The target was a DUF3303 domain-containing protein from the Bacteroidota/Chlorobiota group, or possibly one domain of it.

Target sequence: MTYMIIERYYRYKVKKLYQRLEVRGRQLPEGVTYINSWVDEGMSTCYQVMESESHEQLKAWMSQWKEFCEFEVIPVISSEEAKKRALQG

Starting minibinder, 93 residues: QPSSSSSAALEAIYQRFRRAVRAGMEPREAILNFKRNLRLFRDGGNEDEDAEDILIMLEDVTEDDEDINDEDVVDDIIESMRRRFARRRRRQQ

Structure prediction before any mutation:
């Protein structure tokens, strides 16, 4: 399943977050895949798309990063899938 | 799910922190008091995911003198708690 993850950075930790990311990578467990992400120009929020086999695996990954940011997790579908559902409904 | 008395206790702990900051308490002292009160809340048997998440942040920030003195920390705590309480209110509606 595909998720949009909103990551709201703690400002005092932003530099350390990117240092850890550069040294260790994302440290994704099996069954969790990074697709892409975008950070607002003010460096406060990351909008990240991931795939995961379960919400529990995704939550386990996020727990490793809780000192750096807060997470909001939204299951998502593509615009094309949303169109199909709306027109079939 | 947290009980309604447990949720009220968490809000009271946060409001005590907010009042101390507004009254001009040194940020370091206010943060240490907030952490102590949250630990007492947890040790009193209250299971609250928001309280545990904030404690992780506070334990991290208080390990490093450079971090605890960073002027962004108080604002980060306040923004975090605002988001968490807003989320709780939406779930109850």
């Amino acid at each position: 399943m595909t998720y949009m993850i909103i990551e709201r950075y703690y400002r005092y930790k932003v530099k350390k977050l990117y240092q850890r990311l550069e040294v260790r990578g994302r440290q994704l467990p099996e069954g969790v895949t990074y697709i892409n992400s975008w950070v607002d120009e003010g460096m406060s929020t990351c909008y990240q798309v991931m795939e995961s086999e379960s919400h529990e695996q995704l939550k386990a990954w996020m727990s490793q990063w809780k000192e750096f940011c807060e997470f909001e997790v939204i299951p998502v579908i593509s615009s094309e899938e949303a169109k199909k559902r709306a027109l079939q409904g | 799910q947290p009980s309604s008395s447990s949720s009220a206790a968490l809000e009271a702990i946060y409001q005590r922190f907010r009042r101390a900051v507004r009254a001009g308490m040194e940020p370091r002292e206010a943060i240490l008091n907030f952490k102590r009160n949250l630990r007492l809340f947890r040790d009193g048997g209250n299971e609250d995911e928001d309280a545990e998440d904030i404690l992780i942040m506070l334990e991290d920030v208080t390990e490093d003198d450079e971090d605890i003195n960073d002027e962004d920390v108080v604002d980060d705590i306040i923004e975090s708690m605002r988001r968490r309480f807003a989320r709780r209110r939406r779930r109850q509606q």

The site on the target combined two tyrosines, Y10 and Y12, with the basic residues R8, R11, K13, K16 and K66 and the acidic E67 and E70. The binder faced it with helix 3, helix 4 and the loop between them, a surface rich in carboxylates. All structures and changes in binding described here were computed rather than measured. Each design was made by mutating the parent sequence, the best binder up to that point. Residues belong to the binder unless assigned to the target.

The first design combined D60→E, D64→M and S80→K and was predicted to bind more weakly. In the parent's loop, D60 formed a salt bridge with target K13, and D64 with target K16, while S80 in helix 4 hydrogen-bonded to target E70. The mutations lengthened one acid, removed the other and replaced a small hydroxyl with a long cation. The complex could not be modelled reliably, so the new contacts were unknown.

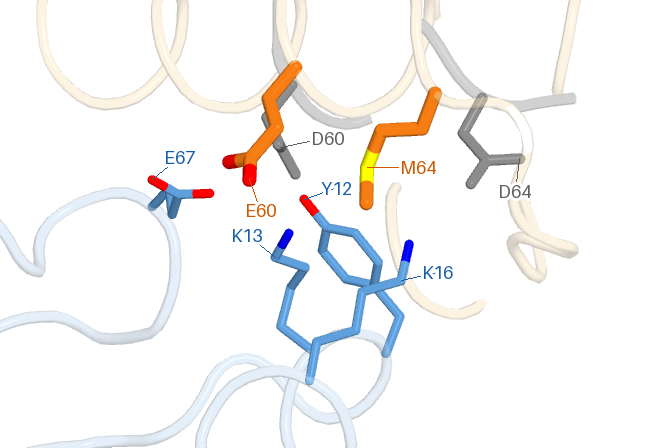
D60→E and D64→M overlaid on the parent's pose near target Y12, K13, K16 and E67, with old side chains gray, new ones orange and target residues blue. Each close-up shows one of several predicted models, with close polar atoms joined by dashes; some don't hold up in repeat predictions, and the text doesn't count them.

With D75→S, E79→D and R83→K, all in helix 4, predicted binding was far weaker. D75 had only grazed target R11, but E79 formed a salt bridge with it, and R83 paired with target E70 while resting against target R8. Aspartate and lysine kept the charges at 79 and 83 but may have lacked the reach or geometry for those pairings.

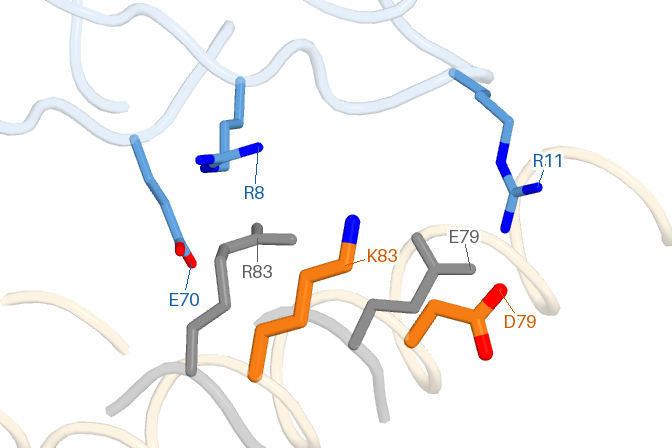
R83→K and E79→D overlaid on the parent's pose, with target R8, R11 and E70.

A design carrying E49→Q, D67→M and R83→V was also predicted to bind far more weakly. E49 had little contact with target K66, whereas loop residue D67 lay against target Y12 and paired with target K16. Neither methionine at 67 nor valine at 83 could preserve a salt bridge, a plausible source of the loss.

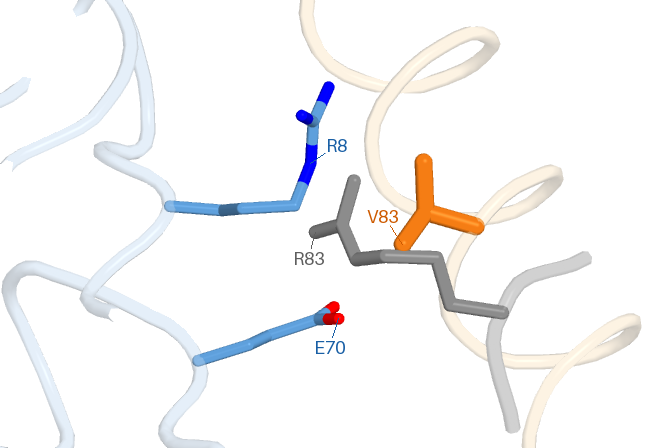
R83→V beside target R8 and E70.

R36→F, E47→G and S80→T together weakened predicted binding greatly. Of the original residues, only S80 had a steady partner, target E70. Threonine's extra methyl group might have disturbed that hydrogen bond, but the changes in helix 2 and the following loop could equally have affected the binder's fold.

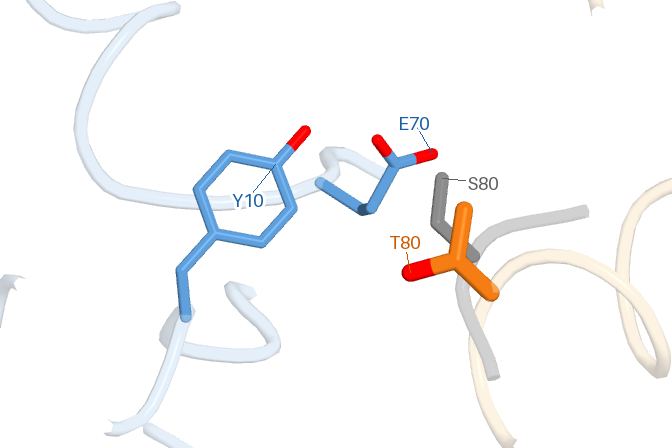
S80→T beside target Y10 and E70.

Pairing M57→A with S80→R gave a design expected to bind more weakly. M57, in helix 3, had nestled against target Y10 and Y12, and alanine offered much less surface to those rings. Arginine at 80 could in principle have paired with target E70, but no dependable structure supported this.

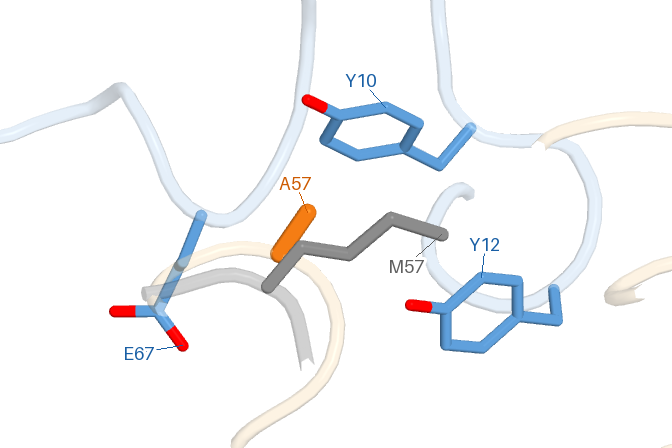
M57→A with target Y10, Y12 and E67.

The helix 3 mutations D53→L and M57→F also led to weaker predicted binding. Leucine could not replace the salt bridge from D53 to target K66, and a rigid phenylalanine may have fitted the target's tyrosines less well than flexible methionine.

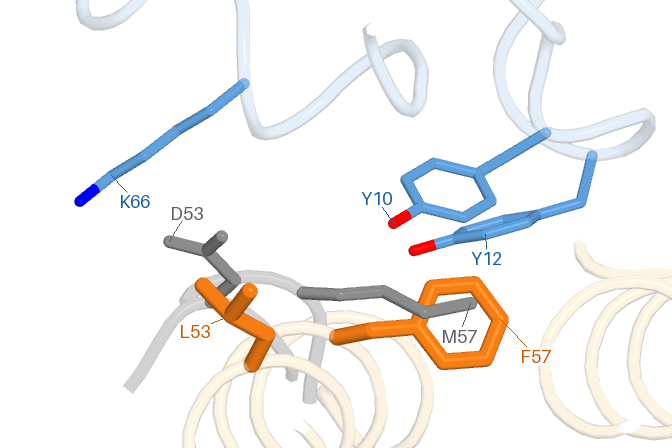
M57→F and D53→L with target Y10, Y12 and K66.

When I56→R, D76→L and R83→V were combined, the design was predicted to bind far more weakly. I56 had no steady contact, but D76 in helix 4 lay against target Y10 and R11, formed a salt bridge with that arginine, and hydrogen-bonded to the backbone of target R11 and Y12. Leucine, though similar in shape, could supply none of the polar interactions. The simultaneous loss of R83 prevented assigning the result to one position.

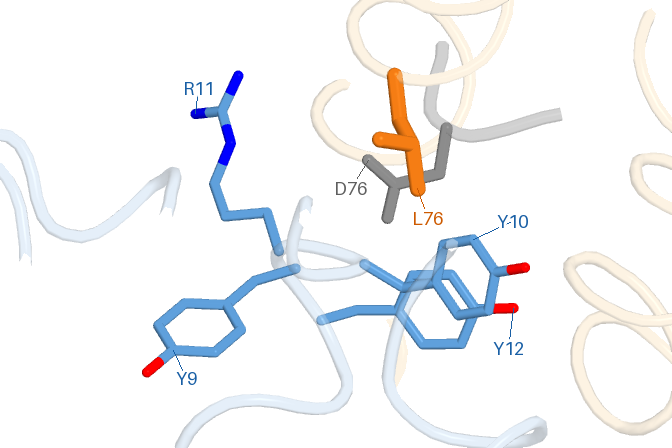
D76→L with target Y10, R11 and Y12.

E49→Q with D76→Y likewise produced much weaker predicted binding. Because E49 was peripheral, D76→Y was the likelier cause. A bulky phenol probably could not approach the target backbone as the short carboxylate had.

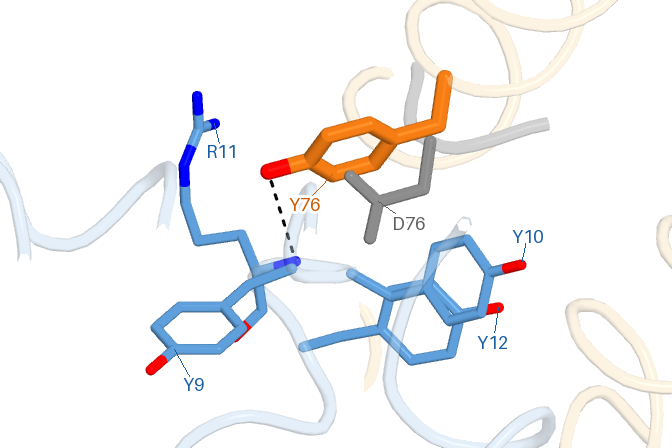
D76→Y with target Y10, R11 and Y12.

The next design, with D64→Y, V73→N and S80→K, was predicted to bind much more weakly. It removed the acid facing target K16, put a polar amide where V73 had touched target Y12, and replaced the serine bonded to target E70. Without a trustworthy model of the complex, any of these remained a possible cause.

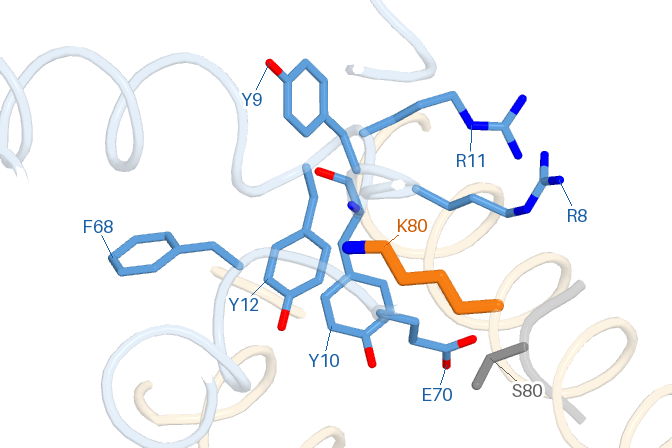
S80→K overlaid on the parent's pose, with target residues including R8, Y10 and E70.

Introducing D64→V, D75→Y and D76→F weakened predicted binding. Carboxylates near target K16 and R11 gave way to uncharged, largely nonpolar side chains, and phenylalanine could not reproduce the hydrogen bonds of D76. The contacts did not explain why the loss was smaller than in the earlier designs lacking D76.

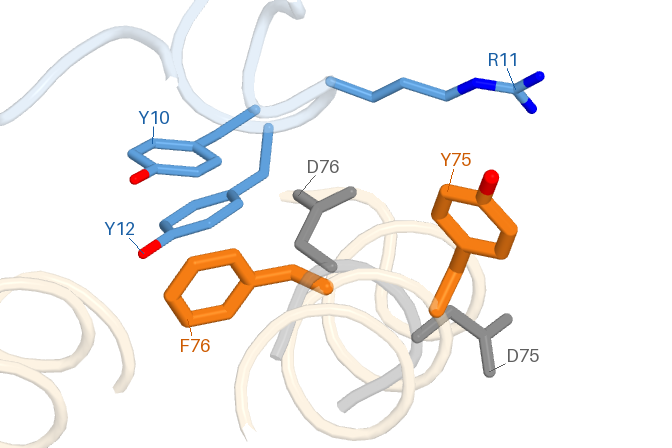
D76→F and D75→Y with target Y10, R11 and Y12.

A design carrying R22→A and D75→L was predicted to bind far more tightly, and it replaced the starting binder as the parent sequence. Position 22, in helix 1, had no steady target contact before or after. At 75, leucine settled against target R11, which aspartate had only brushed. Arginine offers a hydrocarbon stem and a flat face for such packing, so L75 was the likelier contributor, although it was not tested alone.

Nearby contacts shifted as well. D60 took over the salt bridge to target K16 from D64, and D72 gained packing against target Y12 while M57 lost it.

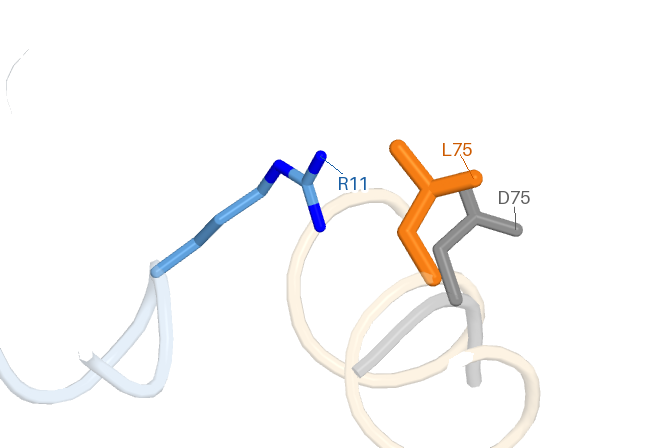
D75→L beside target R11.

On this parent, I68→F, L75→W and D76→Y made predicted binding far weaker. Loop residue I68 had rested on target Y12, and L75 on target R11. Three large rings may have crowded this part of the site, and the D76 carboxylate was again missing.

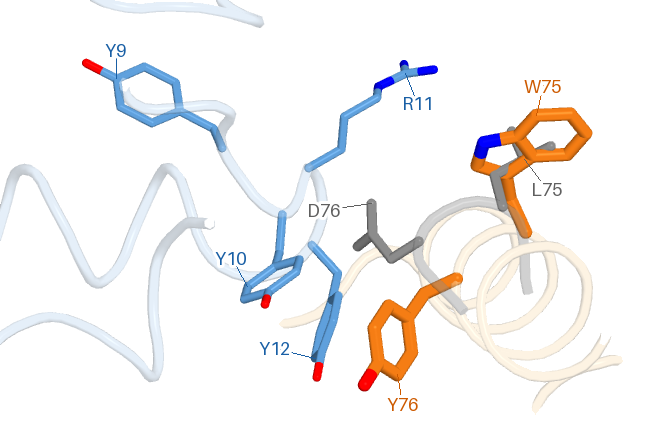
D76→Y and L75→W with target Y10, R11 and Y12.

S4→P and A23→G left predicted binding essentially unchanged and were not retained. Both lay in helix 1, and neither position engaged the target steadily before or after mutation.

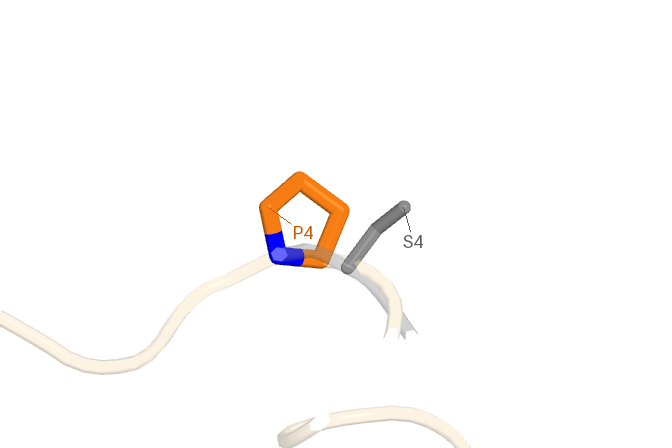
S4→P, with no target residue near enough to be shown.

With L58→I, D60→T and R84→K, the binder was expected to bind far more weakly. L58 had only skimmed target Y12, but D60 bridged target K13 and K16, and R84 paired with target E70. Threonine removed a possible repulsion between D60 and target E67, yet also gave up the attraction to both lysines, which may have mattered more. Lysine might also have been an imperfect substitute at 84.

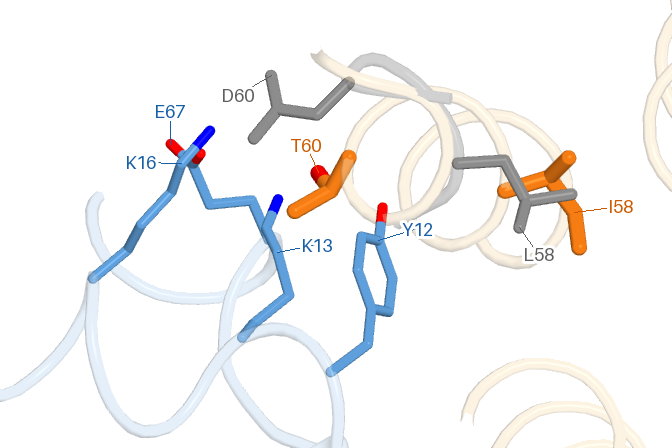
D60→T and L58→I overlaid on the parent's pose, with target Y12, K13, K16 and E67.

The loop mutations E26→P, E59→G and D65→S gave a design predicted to bind more tightly, which became the parent sequence. The contacts offered no explanation: positions 26 and 65 had no steady partner in either design, and 59 remained at the fringe of target Y12. Altered loop geometry or less repulsion within the acidic binder might have contributed.

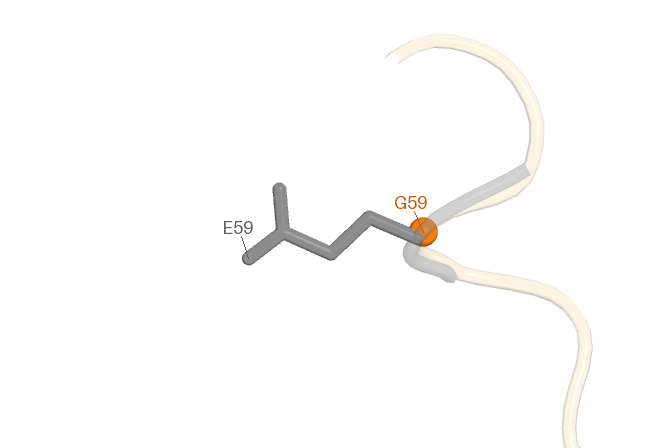
E59→G, with no target residue near enough to be shown.

Combining I68→E with R83→M resulted in much weaker predicted binding. Glutamate at 68 lost the contact that isoleucine had made with target Y12. Methionine at 83 still touched target E70, but without the salt bridge or the packing against target R8. Elsewhere, M57 gained a backbone hydrogen bond to target K13, D60 parted from target K13 and E67, and D72 left target Y12. Reduced coverage of the tyrosine and the lost ion pairs probably outweighed any gains.

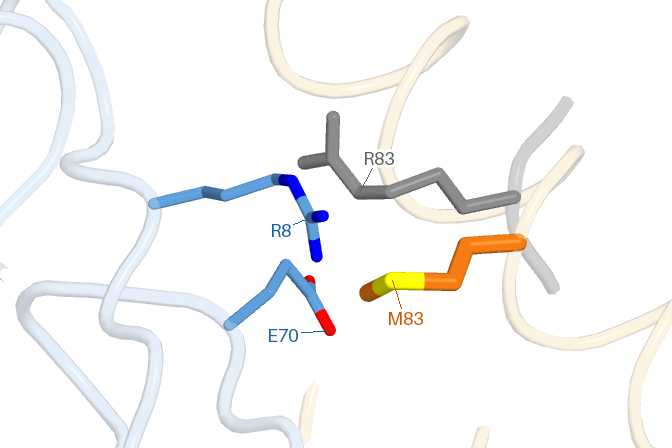
R83→M beside target R8 and E70.

A design with D60→P, R83→L and R84→E was predicted to bind far more weakly and yielded no reliable complex. It removed the acid serving target K13 and K16 and both arginines paired with target E70. The new glutamate at 84 may also have repelled that target acid.

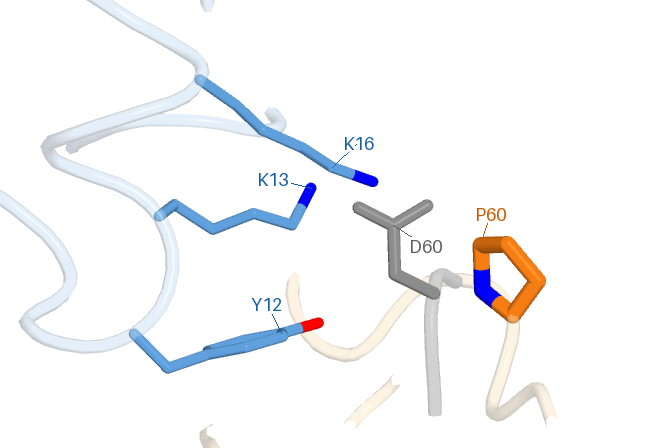
D60→P overlaid on the parent's pose, with target Y12, K13 and K16.

The best design overall therefore carried R22→A, E26→P, E59→G, D65→S and D75→L, and it was predicted to bind far more tightly than the starting minibinder.

Final sequence: QPSSSSSAALEAIYQRFRRAVAAGMPPREAILNFKRNLRLFRDGGNEDEDAEDILIMLGDVTEDSEDINDEDVVLDIIESMRRRFARRRRRQQ

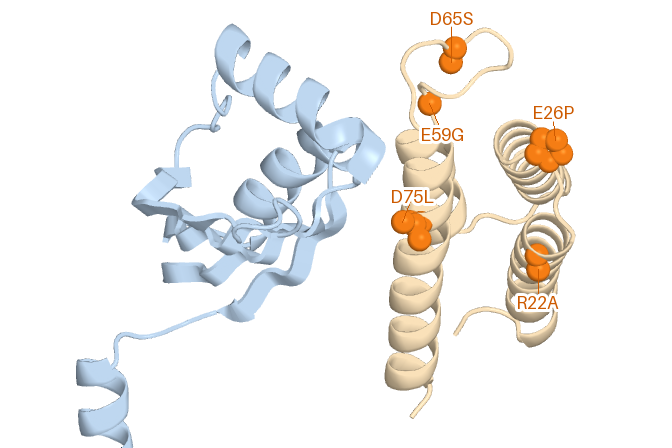
The final complex, with the target pale blue, the binder pale orange and side chains that differ from the start as orange spheres.

For this target, the predictions favored nonpolar packing surrounded by complementary charges. In the final model, M57 lay against target Y10 and made a backbone hydrogen bond to target Y12, which was covered by V61, I68, D72 and V73. I56 rested on target K66 and E67. Around target R11, the favored arrangement was a leucine at 75 for packing, a glutamate at 79 for the salt bridge, and a short aspartate at 76 for hydrogen bonds to the backbone. Acids at 53 and 60 met the target's lysines, while a small serine at 80 and arginines at 83 and 84 met target E70.

The predictions disfavored designs that put hydrophobic or aromatic residues at 76, enlarged S80, replaced M57, made 68 or 73 polar, or altered the residues in those salt bridges, even with the charge conserved. Because every design changed several residues at once, these preferences at individual positions remained inferences.